The target is a phasin family protein from Bauldia.

Target sequence: MPSTPFEIPEQIREMADRTVEQARKAIGQYIDATQKAVADAEGSARTVRDSAADVGRQALAFVEDNVSASFDFAHRVLQARTVEEIAALQREFLTKQMASLSEQGKSLGEMAGRATSEAMSKIKK

Starting minibinder, 65 residues: MERLRKRLRELADEYDSTDDPVLKAFLLILYNIMAVFSFNLQPPDEFIDSLFDMFRRGYEEFRNA

Computed backbone of the complex, before any changes:
Amino acid sequence: MPSTPFEIPEQIREMADRTVEQARKAIGQYIDATQKAVADAEGSARTVRDSAADVGRQALAFVEDNVSASFDFAHRVLQARTVEEIAALQREFLTKQMASLSEQGKSLGEMAGRATSEAMSKIKK
Amino acid sequence: MERLRKRLRELADEYDSTDDPVLKAFLLILYNIMAVFSFNLQPPDEFIDSLFDMFRRGYEEFRNA
């Protein structure tokens, strides 16, 4: 028995694309505002902030990567022709996201550990 | 976070209850974007609500097309 294909009508695909891109813009503006707030707080803080600021900036960059991946997933789903394709895309997305979060957590932990060690070294002398 | 969890649960319930594959695709997209963004940044409830409203308006355009 052949699978039952489906196809999202072109007008609906265009509407979904507009909605997804509008959400991408709103989320991007939120991330940019958060990055600016962090940068402004750094201007108020002093000598330890360079290492802590690096960790914060890297964490926000990872968030942007994760959000971008979810939008790439959305565009792939809109191009799918079968329910089976959508299921495969969902599994691929979840697998990639789990691997990315694990690597991101390790990277941030290593950066935070270095920042803490540097700060403690300055205090102890 | 309880509001986000409630909204995500409502999306999952709607996904399971509909037979329309276009609506299922739209709900899956919305679910994944909201989960990824909200758990990573934990934005205010007002911003979460505005994103849900944005997707709701997009879906209403689909129903009216």
């Amino acid at each position: 028995m052949p699978s039952t294909p489906f196809e999202i009508p072109e007008q609906i695909r265009e509407m979904a694309d507009r909605t997804v891109e509008q959400a991408r813009k709103a989320i991007g503006q939120y991330i940019d505002a958060t990055q600016k707030a962090v940068a402004d707080a750094e201007g108020s803080a002093r000598t330890v902030r360079d290492s802590a600021a690096d960790v914060g900036r890297q964490a926000l960059a990872f968030v942007e990567d994760n959000v971008s991946a979810s939008f790439d997933f959305a565009h792939r789903v809109l191009q799918a022709r079968t329910v089976e394709e959508i299921a495969a895309l969902q599994r691929e997305f979840l697998t990639k996201q789990m691997a990315s979060l694990s690597e991101q957590g390790k990277s941030l932990g290593e950066m935070a550990g270095r920042a803490t060690s540097e700060a403690m070294s300055k205090i102890k002398k | 976070m309880e509001r986000l969890r409630k909204r995500l649960r409502e999306l999952a319930d709607e996904y399971d209850s509909t037979d329309d594959p276009v609506l299922k695709a739209f709900l899956l997209i919305l679910y994944n974007i909201m989960a990824v963004f909200s758990f990573n940044l934990q934005p205010p409830d007002e911003f979460i609500d505005s994103l849900f409203d944005m997707f709701r308006r997009g879906y209403e355009e689909f129903r009216n097309a």

Every structure and effect reported here rests on a computed prediction of the interface, not on measurement.

Round 1 tries L41F, which is predicted to weaken binding relative to the starting design. Leu41, in the binder's second helix, lies against target Tyr30, Ile31 and Val63. The variant cannot be placed reliably, so its contacts are unknown, but a rigid ring may fit poorly where the smaller leucine sits. The starting sequence remains the working design.

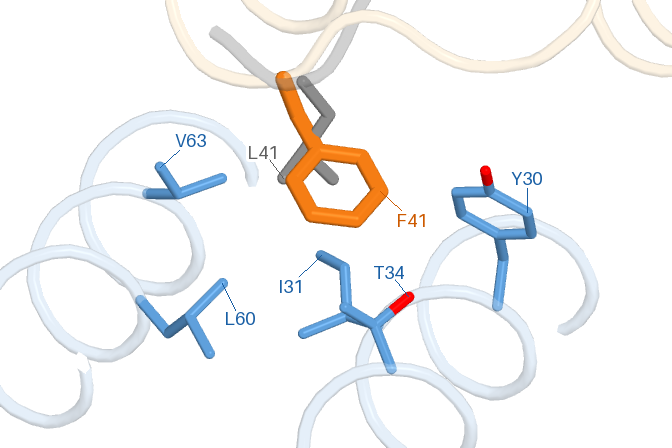
L41F beside target Tyr30, Ile31 and Val63, with the old side chain gray, the new one orange and target residues blue. In every panel, a dashed line is a polar contact in that particular model; some don't hold up in repeat predictions, and the text doesn't count them.

In round 2, P43Q ranks far lower than the working design and is dropped. Binder Pro43 rests on target Tyr30 from the loop between the second and third helices. Glutamine yields no dependable model of the complex. Proline probably supplies both a compact surface for the aromatic ring and a restraint on the loop's shape.

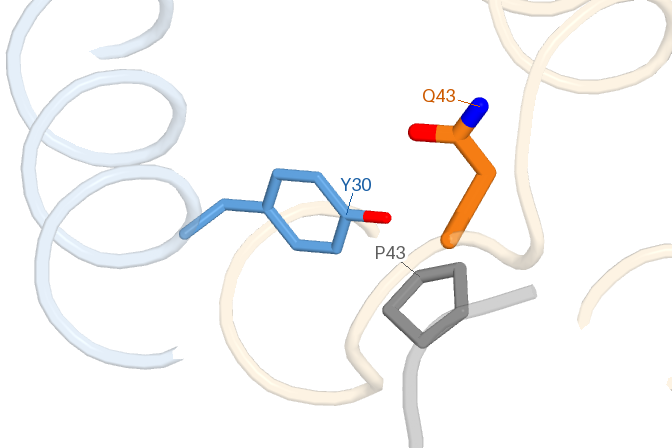
P43Q next to target Tyr30.

Round 3 makes V36S, and the design ranks lower. Val36, on the binder's second helix, meets target Asn66, Val67 and Ser70. Where serine would sit is uncertain. Although this patch is partly polar, it seems to favor valine's nonpolar bulk over a small hydroxyl group, and valine stays.

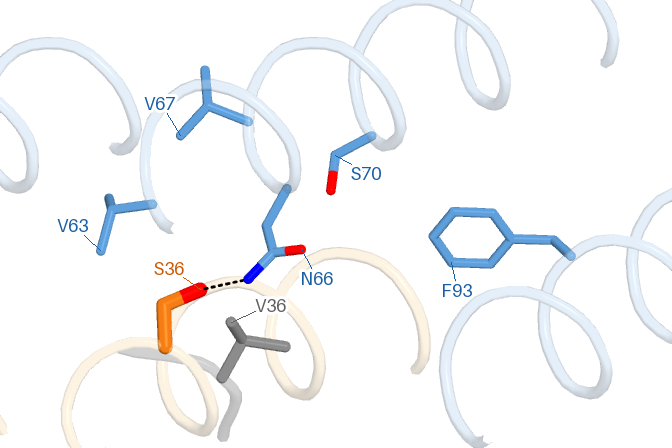
V36S among target Asn66, Val67 and Ser70.

V36Y, in round 4, is predicted to weaken binding greatly. No trustworthy arrangement replaces valine's packing against target Asn66, Val67 and Ser70. Tyrosine is much larger and could hold the two helices apart, so extra bulk appears even less welcome here than too little.

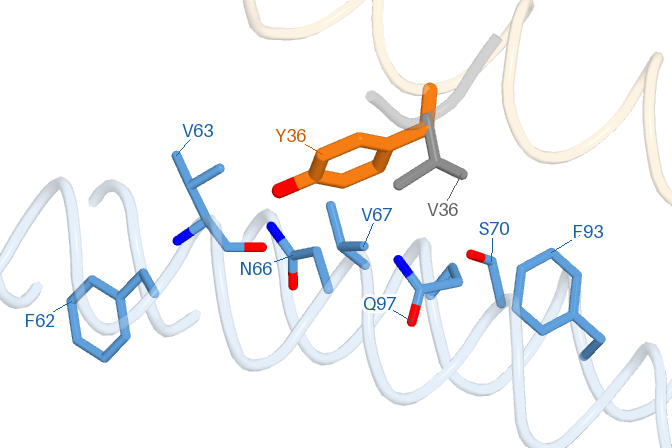
V36Y laid onto the earlier design's pose, near target Asn66, Val67, Ser70 and Phe93.

Round 5 tests V36H, which ranks far lower. The valine contacts again give way to an uncertain complex. Histidine is both bulkier and more polar, and together with serine and tyrosine it suggests a tight space suited to a small hydrophobic side chain. The working design keeps Val36.

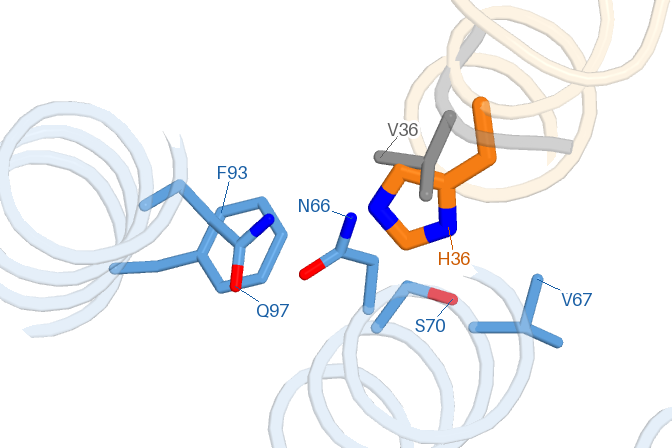
V36H superimposed on the earlier pose, with target Asn66, Val67 and Ser70.

With V22D in round 6, predicted binding weakens. Val22, early in the binder's second helix, touches target Ile8. The aspartate variant has no well-defined placement, but a charge beside that isoleucine would plausibly shed water without gaining a partner. The mutation is discarded.

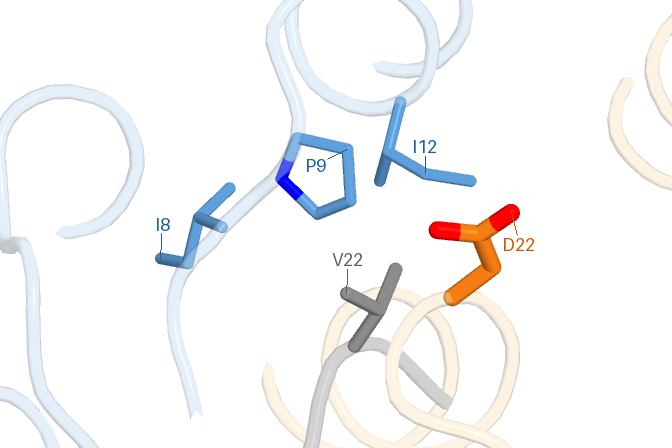
V22D near target Ile8, Pro9 and Ile12.

Round 7 introduces F55K and ranks far below the working design. Phe55, in the binder's third helix, covers target Thr19 and Ala23. The prediction leaves lysine's contacts unresolved. Trading a broad nonpolar face for a flexible, charged chain likely removes useful packing.

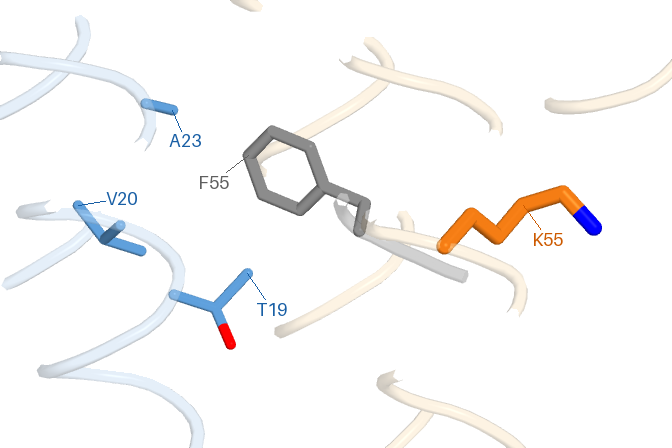
F55K overlaid on the earlier pose, beside target Thr19, Val20 and Ala23.

The mutation in round 8, I33F, is predicted to weaken binding. Binder Ile33 reaches from the second helix to target Ser70 and Phe71, while the variant settles into no convincing position. Both side chains are hydrophobic, so size or shape is the likelier problem. Isoleucine is retained.

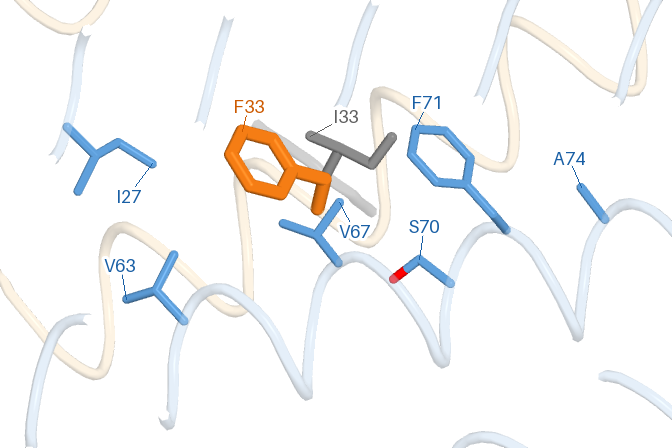
I33F with target Val67, Ser70, Phe71 and Ala74.

In round 9, F55I ranks lower. Whether isoleucine preserves the ring's contacts with target Thr19 and Ala23 cannot be read from the uncertain model. The penalty is milder than with lysine, suggesting that hydrophobicity provides part of what this position needs and the ring's reach adds more. Binder Phe55 stays.

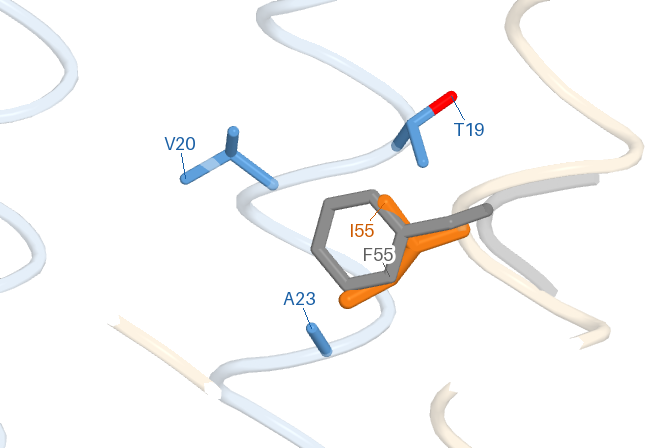
F55I facing target Thr19, Val20 and Ala23.

Round 10 makes I29L, which is predicted to weaken binding sharply. Ile29, in the binder's second helix, nestles among target Ala74, Val77 and Leu78, and the variant has no reliable bound geometry. Leucine has the same size but branches farther from the backbone, which hints that exact shape matters here.

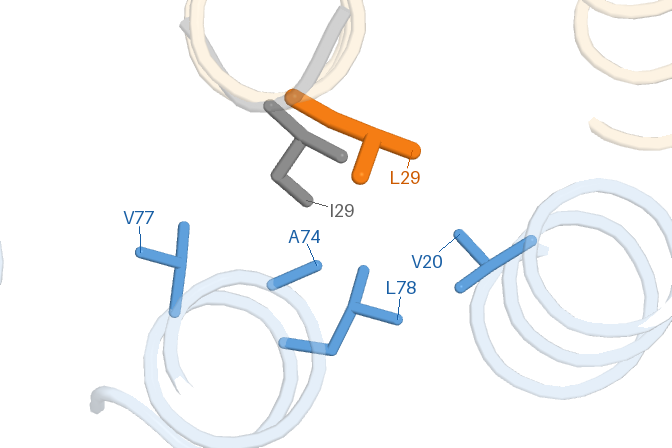
I29L placed on the earlier pose, among target Ala74, Val77 and Leu78.

A65S, in round 11, leaves the ranking about the same. The binder's terminal Ala65 only grazes target Ile12, and serine brushes target Gln11, Ile12 and Met15 just as lightly. Such marginal contacts probably contribute little either way. The working design is still the starting sequence.

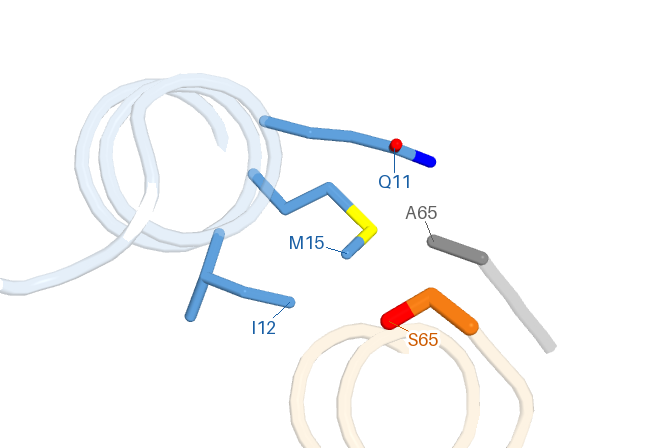
A65S near target Gln11, Ile12 and Met15.

Round 12 tries F62Q, with essentially no change in predicted binding. Phe62, late in the binder's third helix, leans on target Ile12, and glutamine does too, although binder Val22 loses its contact with target Ile8. The ring apparently offers little that glutamine cannot match. The mutation is not carried forward.

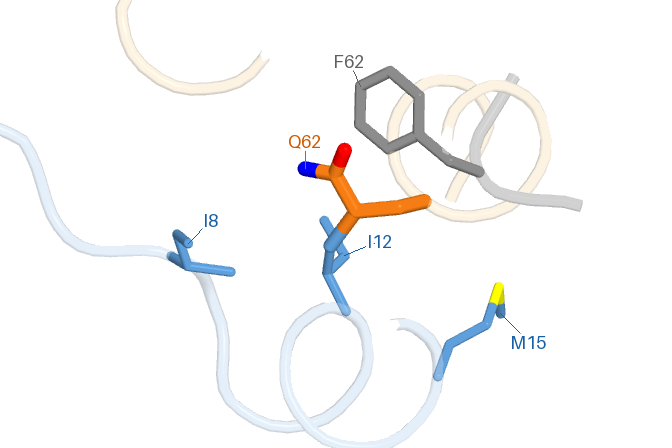
F62Q alongside target Ile8, Ile12 and Met15.

In round 13, F62I is predicted to strengthen binding greatly. Where phenylalanine engages only target Ile12, isoleucine also fits against Met15 and Ala16. Elsewhere, binder Phe26 gains target Thr19, and binder Ala65 gains target Met15. A compact, branched hydrophobe seems to seat itself on this target helix better than either phenylalanine or glutamine. This variant becomes the working design.

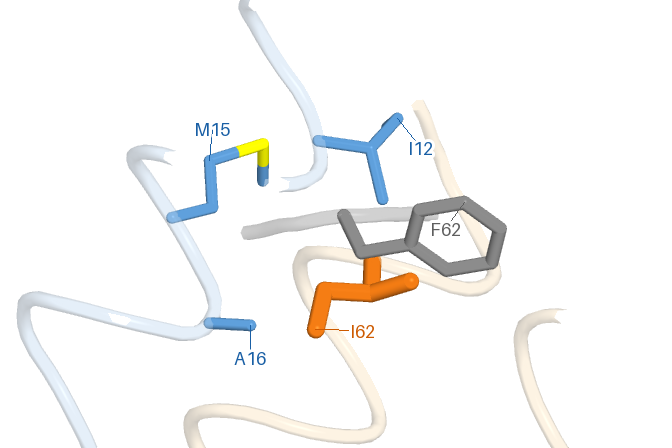
F62I against target Ile12, Met15 and Ala16.

Round 14 applies I29L to the new working design, and it ranks far lower. Leucine keeps target Ala74, Val77 and Leu78 and adds Phe73, while binder Pro21 and Glu61 pick up target Val83 and Met15, respectively. However, binder Asn32 loses its hydrogen bond to target Gln90, and binder Ile33 and Val36 lose target Ser70 and Phe93, respectively. The altered branching may shift the second helix enough to disturb central interactions that outweigh the gains. Isoleucine stays.

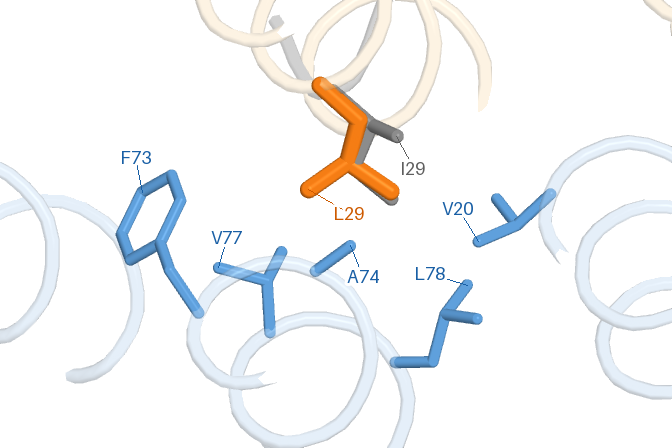
I29L surrounded by target Phe73, Ala74, Val77 and Leu78.

S38G, in round 15, ranks higher. Neither serine nor glycine at this position in the binder's second helix makes lasting contact with the target, so the contacts do not explain the gain. The mutation joins F62I in the working design.

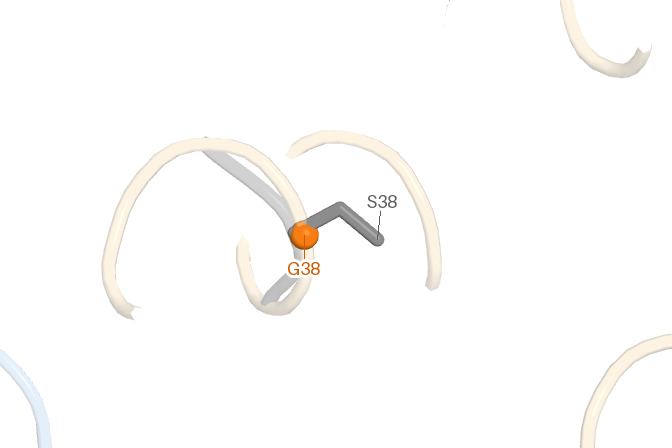
S38G, with no target residue close enough to be drawn.

Round 16 tests F37A, which is predicted to strengthen binding. Phe37, in the binder's second helix, touches target Ile27, Tyr30 and Val67, whereas alanine keeps only Ile27. Around it, binder Ile33 exchanges target Ser70 for Val20, binder Phe47 gains target Ile27, and binder Leu51 gains target Ala23. Removing the ring may let these neighbors close in on nonpolar surface. The working design takes up F37A.

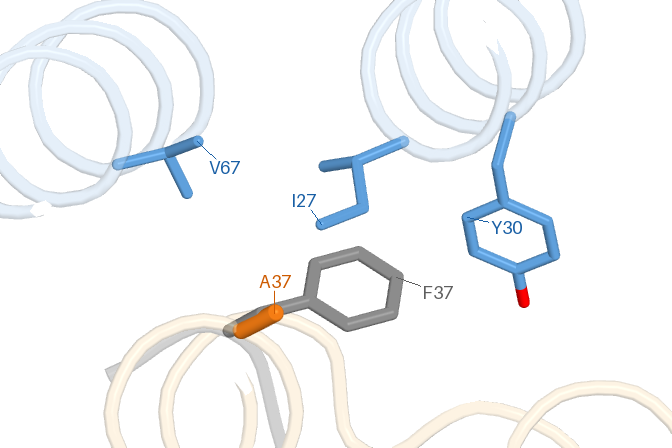
F37A beside target Ile27, Tyr30 and Val67.

In round 17, L41S ranks far lower and is set aside. Binder Leu41 still sits against target Tyr30, Ile31 and Val63, and with serine the complex is too uncertain to interpret. Serine is probably too small and polar for this patch. Given the phenylalanine result, a medium aliphatic side chain appears to suit it best.

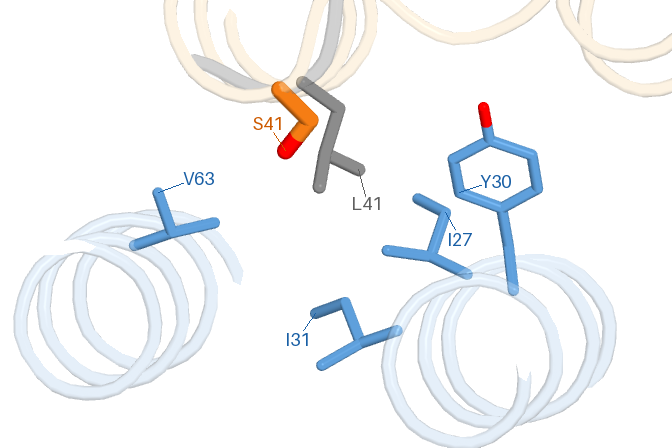
L41S laid onto the earlier pose, near target Tyr30, Ile31 and Val63.

The best design overall carries F37A+S38G+F62I. It ranks far higher than the start, and its interface is predicted with confidence.

Final sequence: MERLRKRLRELADEYDSTDDPVLKAFLLILYNIMAVAGFNLQPPDEFIDSLFDMFRRGYEEIRNA

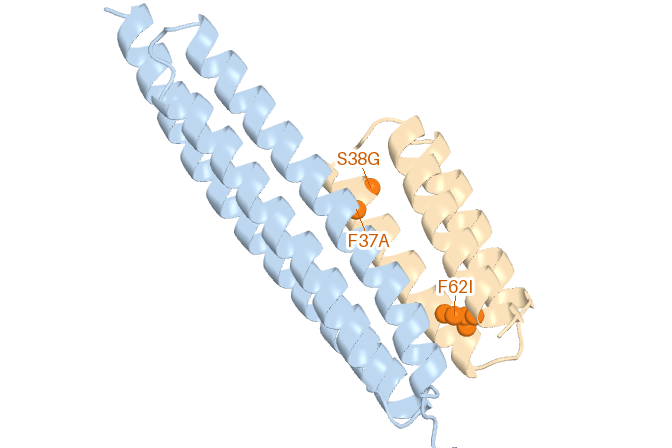
The final complex, with the target pale blue, the binder pale orange and the changes F37A+S38G+F62I as orange spheres.

The predictions favor a mostly hydrophobic binder face whose side chains are closely sized to the target's helices. On the binder's second helix, that means Ile29 against target Ala74, Val77 and Leu78, Ile33 against target Val20 and Phe71, a small Val36 against target Asn66, Val67 and Ser70, and Leu41 against target Tyr30, Ile31 and Val63. Binder Asn32 and Asn40 add modelled hydrogen bonds to target Gln90 and Asn66, though neither is varied here. Alanine is preferred to phenylalanine at binder position 37, and glycine to serine at 38, the latter for no evident reason.

Beyond that helix, the predictions favor binder Pro43 on target Tyr30, an aromatic Phe55 over target Ala23, and a branched Ile62 against target Ile12, Met15 and Ala16. The changes to avoid in the binder are rings at 33, 36 and 41, leucine at 29, a smaller hydrophobe at 55, and polar or charged replacements at 22, 36, 41, 43 and 55.